# Reading an Interface: A Nanobody on Ribosomal Protein L7/L12

The target is ribosomal protein L7/L12 from Vibrionaceae, and the binder is a nanobody, an antibody fragment that uses three loops (CDR1, CDR2 and CDR3) to grip its partner. The site poses a mixed chemical problem. Greasy residues such as Leu36, Val44 and Val51 lie beside charged ones, Glu40, Arg53 and Glu54, while the loops and strand also offer backbone polar groups. A binder must cover the first, pair with the second and satisfy the third.

All structures and binding outcomes below were computed, not measured in an experiment. Residues are numbered sequentially along each chain, not by an antibody scheme.

Target sequence: MQKSQLIAEQKFNVLLTAADGKKVDIIQAVKDATGLSLIESKSVVENLPAVLREKLPKAEAETLEKALEAAGAAVEIKPVQ

Starting binder, the first reference: QVQLVESGGGLVQTGDSLRLSCAASGRVFVLNTLGWFRQAPGKERELVAAITRIDGDTYYADFAKGRFTISRDNAKNMLYLRMSSLKPEDTAVYYCAASFKNNIEGSEDEYDYWGQGTQVTVSS

## Trial 1: p.Phe100Ile

Think of p.Phe100Ile as a predicted downgrade to binding. In the reference, the binder's Phe100, in CDR3, packed against target Glu40, Ser43, Val44 and Asn47. The model gave no reliable placement for the isoleucine. Isoleucine is greasy but not aromatic, so it may have covered this mixed surface less well. The starting design remained the reference.

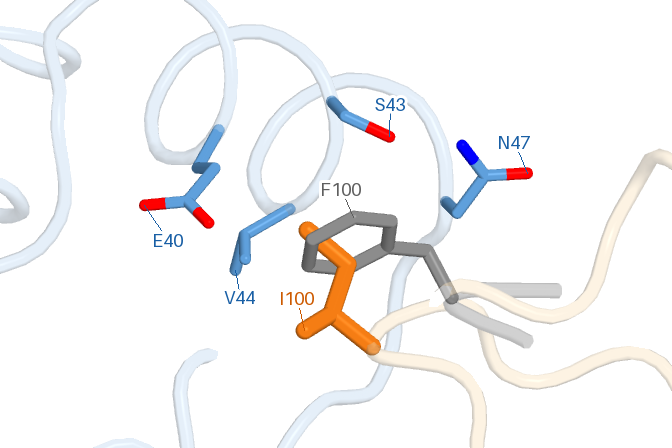
Close-up of p.Phe100Ile with target Glu40, Ser43, Val44 and Asn47; the old side chain is gray, the new one orange and the target's residues blue. The close-ups each come from a single predicted structure, whose polar contacts are dashed; the description keeps to bonds found in a majority of the models.

## Trial 2: p.Arg53Gly

The predicted binding verdict on p.Arg53Gly in the binder was clear: much worsened. The binder's Arg53, in CDR2, had formed a salt bridge with target Glu54 and packed on target Val51. The variant's own pose was uncertain, but glycine has no side chain with which to pair with Glu54, a likely reason for the large loss. The reference stayed as it was.

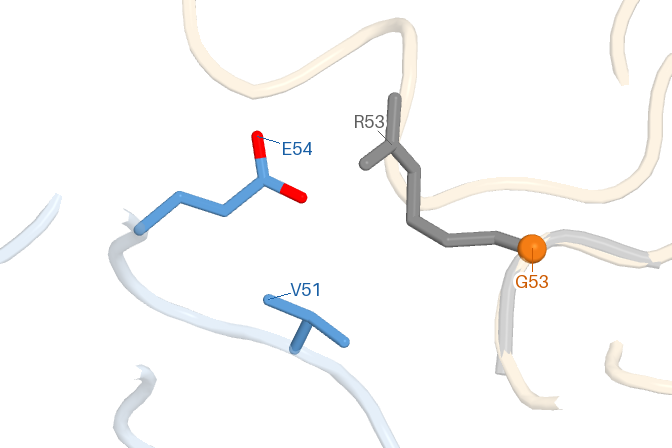
Close-up of p.Arg53Gly, laid onto the earlier design's pose, with target Val51 and Glu54.

## Trial 3: p.Phe29Tyr

The predicted effect of p.Phe29Tyr was neutral for binding. Phe29, in CDR1, had packed on target Leu52, Arg53 and Glu54; Tyr29 kept all three and added Val51. Elsewhere, the binder's Arg53 lost its packing on Val51, and the binder's Arg27 left target Gly35 and sat near target Arg53, a like charge. These small gains and losses may have cancelled. The change was not carried forward.

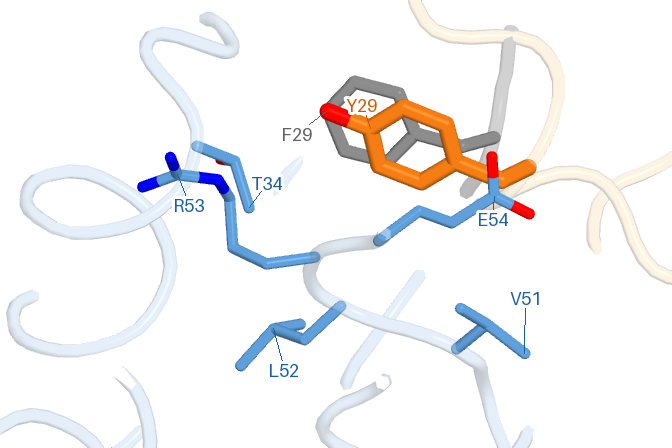
Close-up of p.Phe29Tyr with target Thr34, Val51, Leu52, Arg53 and Glu54.

## Trial 4: p.Asn32Trp

Where p.Asn32Trp was made, the binder's predicted affinity slipped. The side chain of Asn32, in CDR1, had hydrogen-bonded to the backbone of target Asn47 and Pro49. Tryptophan could not be placed with confidence. It is much larger and mostly nonpolar, so it was probably a poor stand-in for a compact polar side chain. The reference kept Asn32.

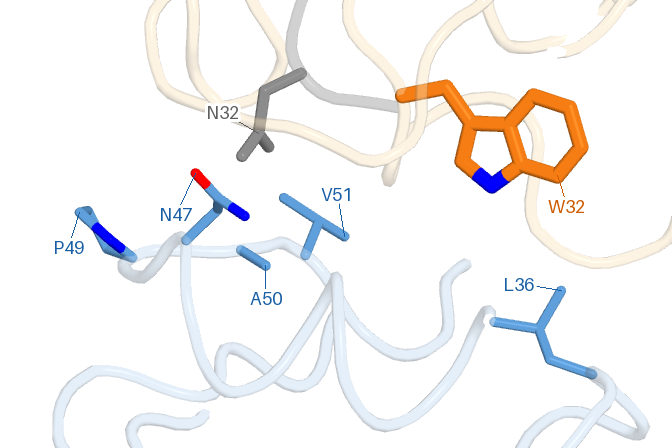
Close-up of p.Asn32Trp with target Leu36, Asn47, Pro49, Ala50 and Val51.

## Trial 5: p.Val30Phe

The predicted affinity conferred by p.Val30Phe roughly equaled that of the reference. Val30, in CDR1, had packed on target Thr34, Leu36 and Val44. Phe30 kept Leu36 and Val44 but gave up Thr34, which the neighboring Phe29 now touched while losing target Arg53. With the greasy contacts retained, little net change is plausible. The reference still carried Val30.

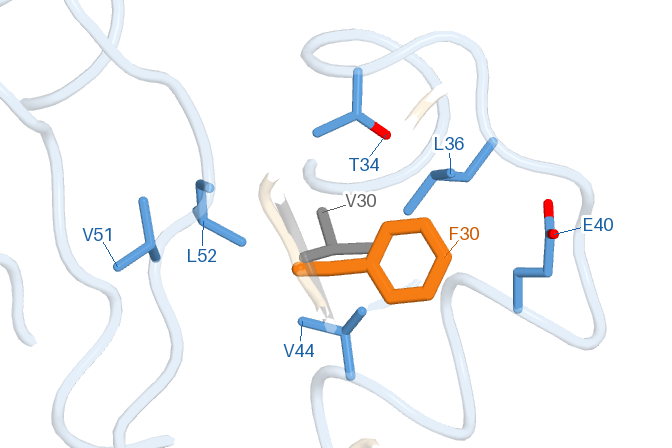
Close-up of p.Val30Phe with target Thr34, Leu36, Glu40, Val44, Val51 and Leu52.

## Trial 6: p.Arg27Lys + p.Phe29Ile + p.Phe100Gln

Think of p.Arg27Lys + p.Phe29Ile + p.Phe100Gln as a large predicted downgrade to binding. Arg27 had hydrogen-bonded to the backbone of target Thr34 and packed on Thr34, Gly35 and Leu36. Phe29 had covered Leu52, Arg53 and Glu54, and Phe100 had covered Glu40, Ser43, Val44 and Asn47. None of the replacements had a dependable pose. Two aromatic side chains disappeared together, which may have mattered, but the trial cannot divide the blame. The reference was unchanged.

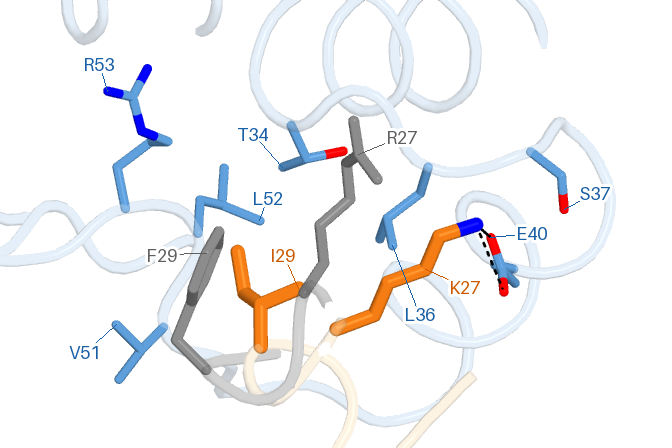
Close-up of p.Arg27Lys and p.Phe29Ile with target Thr34, Leu36, Ser37, Glu40, Val51, Leu52 and Arg53.

## Trial 7: p.Val30Asp + p.Arg53Tyr + p.Phe100Tyr

For p.Val30Asp + p.Arg53Tyr + p.Phe100Tyr in the binder, the predicted binding verdict was far worse. Val30 had packed on target Thr34, Leu36 and Val44; the binder's Arg53 had paired with Glu54; Phe100 had lain over Glu40, Ser43, Val44 and Asn47. The new contacts were unresolved. Aspartate puts charge where valine met greasy neighbors, and tyrosine cannot replace arginine's positive charge, so either could have contributed. The reference did not move.

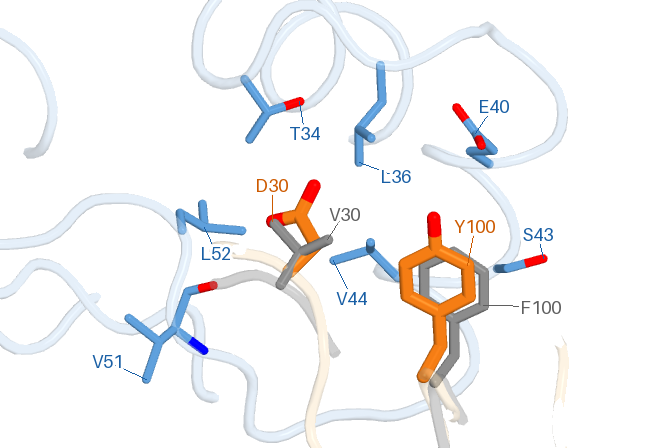
Close-up of p.Val30Asp and p.Phe100Tyr, laid onto the earlier design's pose, with target Thr34, Leu36, Glu40, Ser43, Val44, Val51 and Leu52.

## Trial 8: p.Val30Ile

The predicted effect of p.Val30Ile was unfavorable for binding. Val30 had touched target Thr34, Leu36 and Val44, and isoleucine is only slightly larger and equally greasy. Its contacts were not modelled reliably. Size alone does not explain the loss, since the bulkier phenylalanine was neutral here; the cause remains open. Val30 stayed in the reference.

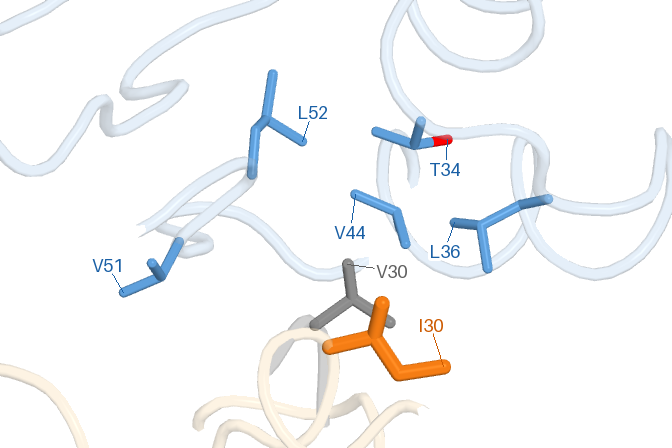
Close-up of p.Val30Ile with target Thr34, Leu36, Val44, Val51 and Leu52.

## Trial 9: p.Phe29Asp + p.Phe100Leu + p.Tyr113Phe

Where p.Phe29Asp + p.Phe100Leu + p.Tyr113Phe were made, predicted affinity slipped. Phe29 had packed on target Leu52, Arg53 and Glu54, Phe100 on Glu40, Ser43, Val44 and Asn47, while Tyr113, in CDR3, had hydrogen-bonded to Glu40. The replacements' poses were unclear. Phenylalanine lacks tyrosine's hydroxyl, so the Glu40 bond was probably lost, though its share of the damage is unknown. The original reference survived.

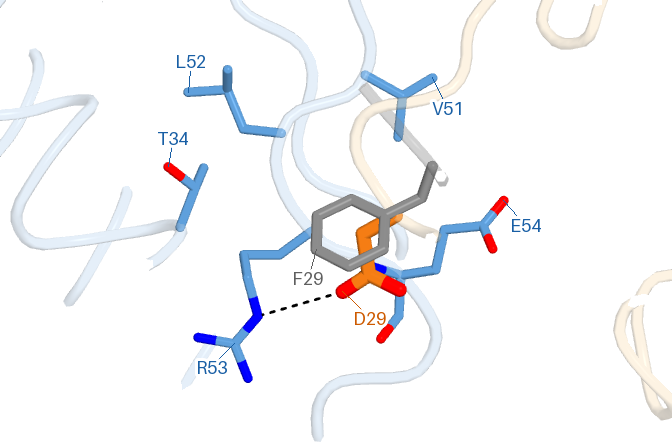
Close-up of p.Phe29Asp with target Thr34, Val51, Leu52, Arg53 and Glu54.

## Trial 10: p.Phe29Thr

The predicted affinity conferred by p.Phe29Thr far exceeded that of the reference. Phe29 had only packed on target Leu52, Arg53 and Glu54. Thr29's side chain hydrogen-bonded to the backbone of Val51 and Leu52 and packed on Val51 and Glu54. Val30 also gained a backbone-to-backbone hydrogen bond with Val51. A small polar side chain probably suited this strand better than a bulky greasy one. The design with Thr29 became the new reference.

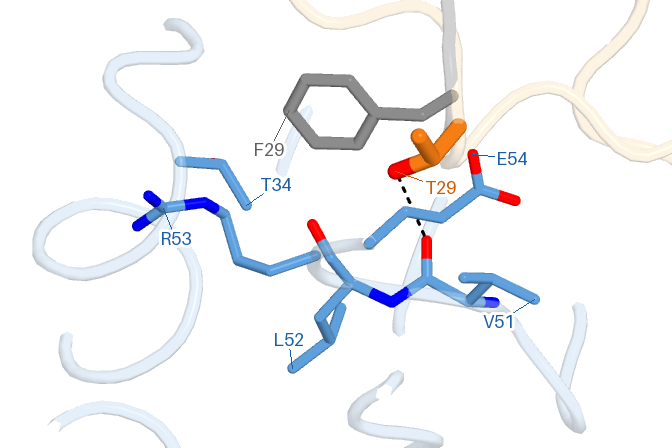
Close-up of p.Phe29Thr with target Thr34, Val51, Leu52, Arg53 and Glu54.

## Trial 11: p.Thr29Arg

Think of p.Thr29Arg as a large predicted downgrade to binding. It replaced the threonine that had bonded to the backbone of target Val51 and Leu52. Arginine's position was not resolved, but it is long and positively charged, and target Arg53 is nearby; crowding or repulsion may have contributed. Thr29 was retained in the reference.

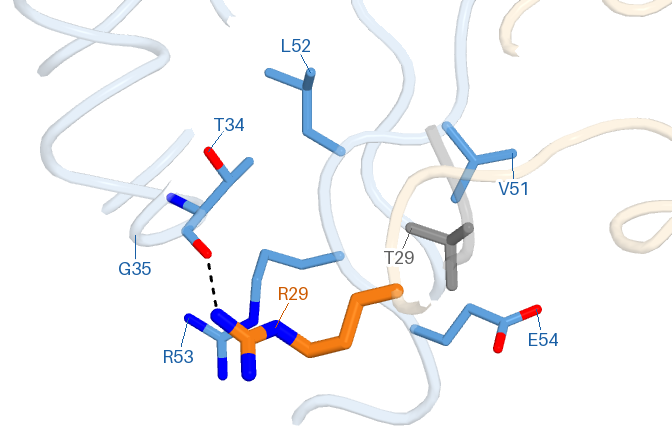
Close-up of p.Thr29Arg with target Thr34, Gly35, Val51, Leu52, Arg53 and Glu54.

## Trial 12: p.Lys101Gly

The predicted binding verdict on p.Lys101Gly in the binder: worsened. Lys101, in CDR3, had made only marginal contact with target Asn47, and Gly101 did the same. The one recorded loss was distant: the binder's Arg27 no longer packed on target Arg53. These contacts do not readily explain the decline. The reference kept Lys101.

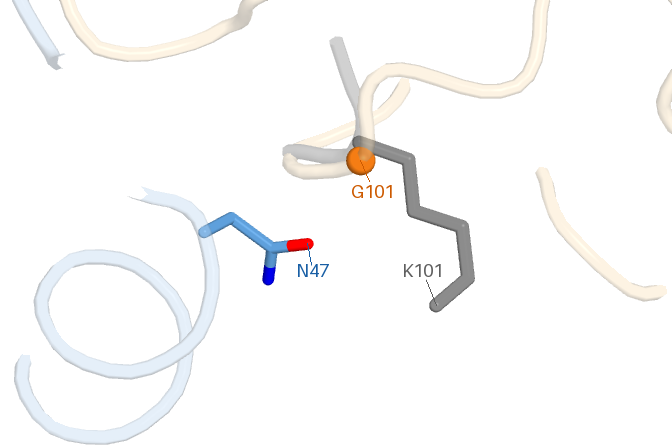
Close-up of p.Lys101Gly with target Asn47.

## Trial 13: p.Arg27Tyr + p.Phe100Tyr + p.Lys101Thr

The predicted effect of p.Arg27Tyr + p.Phe100Tyr + p.Lys101Thr was favorable for binding. Tyr27 kept its packing on target Thr34 and Leu36 and exchanged a hydrogen bond to Thr34's backbone for one to Leu52's. Tyr100 held Ser43, Val44 and Asn47 but released Glu40, while Thr101 packed on Asn47. Val30 lost Leu36. Removing Arg27's positive charge from beside target Arg53 may have helped, but the gain belongs to the set. All three changes entered the new reference, alongside Thr29.

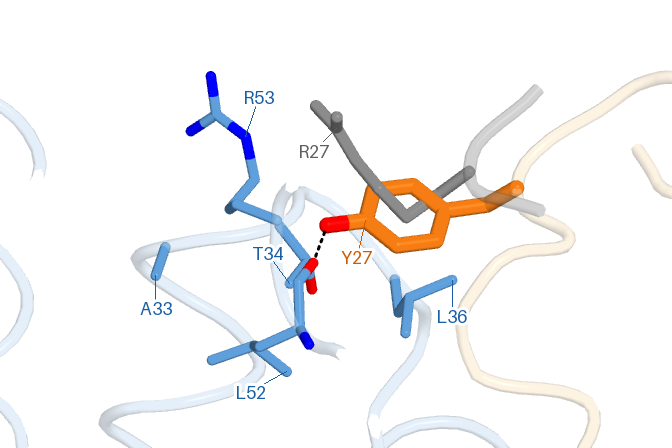
Close-up of p.Arg27Tyr with target Ala33, Thr34, Leu36, Leu52 and Arg53.

## Trial 14: p.Arg53Tyr + p.Thr101Ser + p.Asn102Thr

Where p.Arg53Tyr + p.Thr101Ser + p.Asn102Thr were made, predicted affinity slipped a long way. The binder's Arg53 had held its salt bridge with target Glu54, Thr101 had packed on Asn47, and Asn102, in CDR3, had lightly brushed Asn47, Leu48 and Pro49. No new contacts could be assigned. Loss of the positive charge facing Glu54 is a plausible contributor, not an isolated cause. The reference was kept.

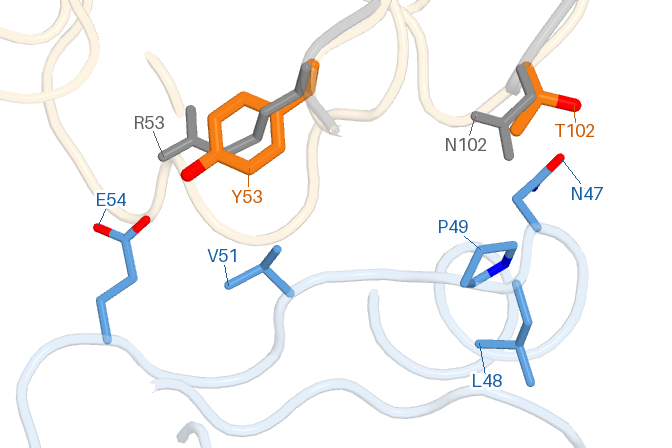
Close-up of p.Arg53Tyr and p.Asn102Thr, laid onto the earlier design's pose, with target Asn47, Leu48, Pro49, Val51 and Glu54.

## Trial 15: p.Asn32Val

The predicted affinity conferred by p.Asn32Val trailed that of the reference by a wide margin. Asn32 had still been hydrogen-bonding to the backbone of target Asn47 and Pro49. Valine's pose was uncertain, but its side chain cannot hydrogen-bond, which probably left those backbone groups unsatisfied. Asn32 remained in the reference.

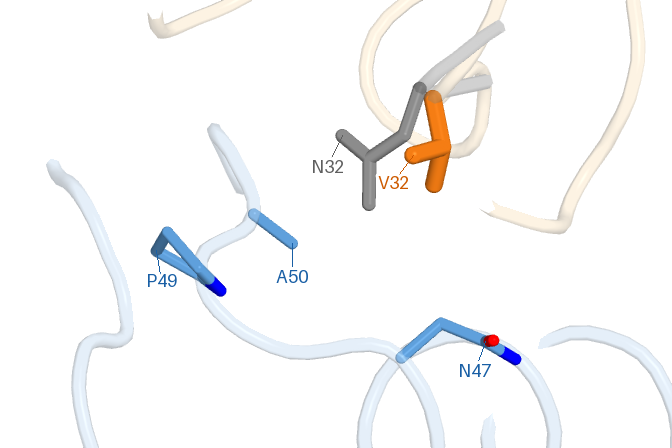
Close-up of p.Asn32Val with target Asn47, Pro49 and Ala50.

## Trial 16: p.Tyr100Phe + p.Thr101Tyr + p.Tyr113Lys

Think of p.Tyr100Phe + p.Thr101Tyr + p.Tyr113Lys as a large predicted downgrade to binding. Tyr100 had packed on target Ser43, Val44 and Asn47, Thr101 on Asn47, and Tyr113 had hydrogen-bonded to Glu40. The altered side chains had no trustworthy placement. Tyrosine is much bulkier than threonine and may have crowded Asn47, but the three effects cannot be separated. The reference was untouched.

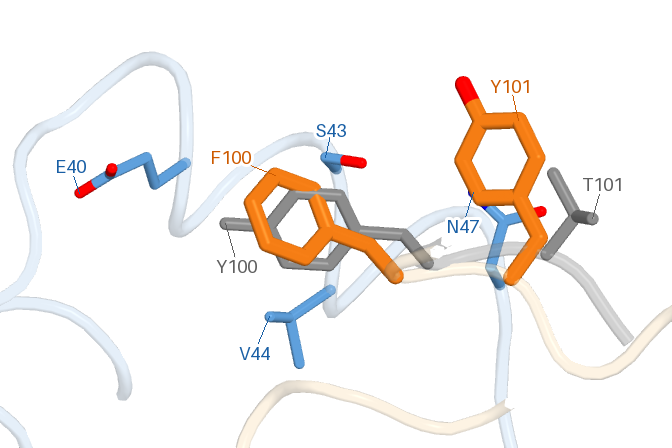
Close-up of p.Tyr100Phe and p.Thr101Tyr with target Glu40, Ser43, Val44 and Asn47.

## Trial 17: p.Tyr100Ser

The predicted binding verdict on p.Tyr100Ser in the binder: far worse. Tyr100 had covered target Ser43, Val44 and Asn47. Serine's contacts were not established, but it is small and has no aromatic ring, so much of that coverage was probably lost. The reference kept Tyr100.

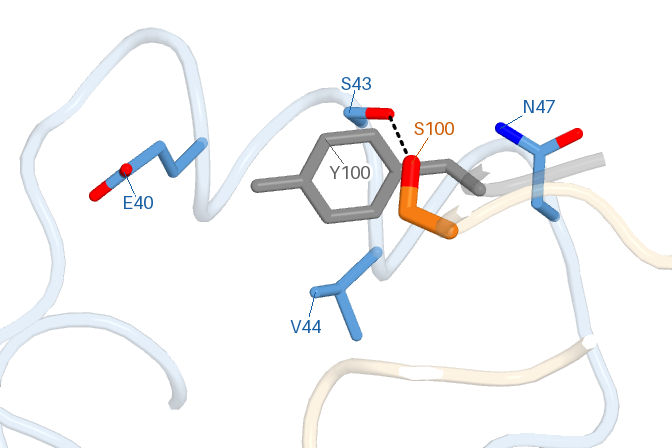
Close-up of p.Tyr100Ser with target Glu40, Ser43, Val44 and Asn47.

## The best design and what this target wants

The overall best was the design from Trial 13, predicted to bind far better than the start. It carries p.Arg27Tyr + p.Phe29Thr + p.Phe100Tyr + p.Lys101Thr.

Final binder sequence: QVQLVESGGGLVQTGDSLRLSCAASGYVTVLNTLGWFRQAPGKERELVAAITRIDGDTYYADFAKGRFTISRDNAKNMLYLRMSSLKPEDTAVYYCAASYTNNIEGSEDEYDYWGQGTQVTVSS

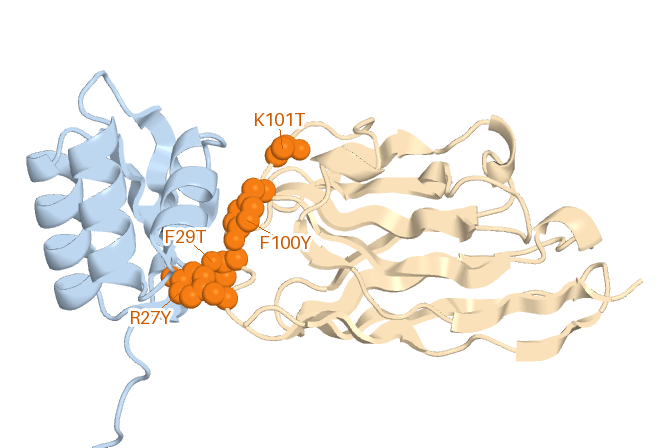
The whole final complex, with the target pale blue, the binder pale orange and the side chains that differ from the start shown as orange spheres.

The predictions favor a binder that meets each part of the site with matching chemistry. At position 29, small, polar threonine was the clearest single gain, bonding to the target's strand backbone; arginine there was strongly disfavored. Position 32 wants asparagine for the backbone of target Asn47 and Pro49, and both tryptophan and valine lost ground.

Position 53 favors arginine opposite target Glu54. Glycine was costly alone; tyrosine was tested only in losing combinations. Position 100 favors an aromatic side chain over target Ser43, Val44 and Asn47: isoleucine and serine each failed alone. Whether tyrosine beats phenylalanine there was never isolated.

Position 30 sits among greasy residues and favors valine. Phenylalanine was tolerated in the starting design, yet isoleucine was not, so greasiness alone is no guarantee. Tyr27 and Thr101 belong to a winning set, but their separate contributions are unknown. Tyr113 is worth keeping for its hydrogen bond to target Glu40, though its replacements were tried only alongside other changes. Ile54 packs on target Pro49, Ala50 and Val51 and was never varied.

Above all, the predictions advise against giving up the Glu54 salt bridge, the polar side chain at position 32 or the aromatic ring at position 100.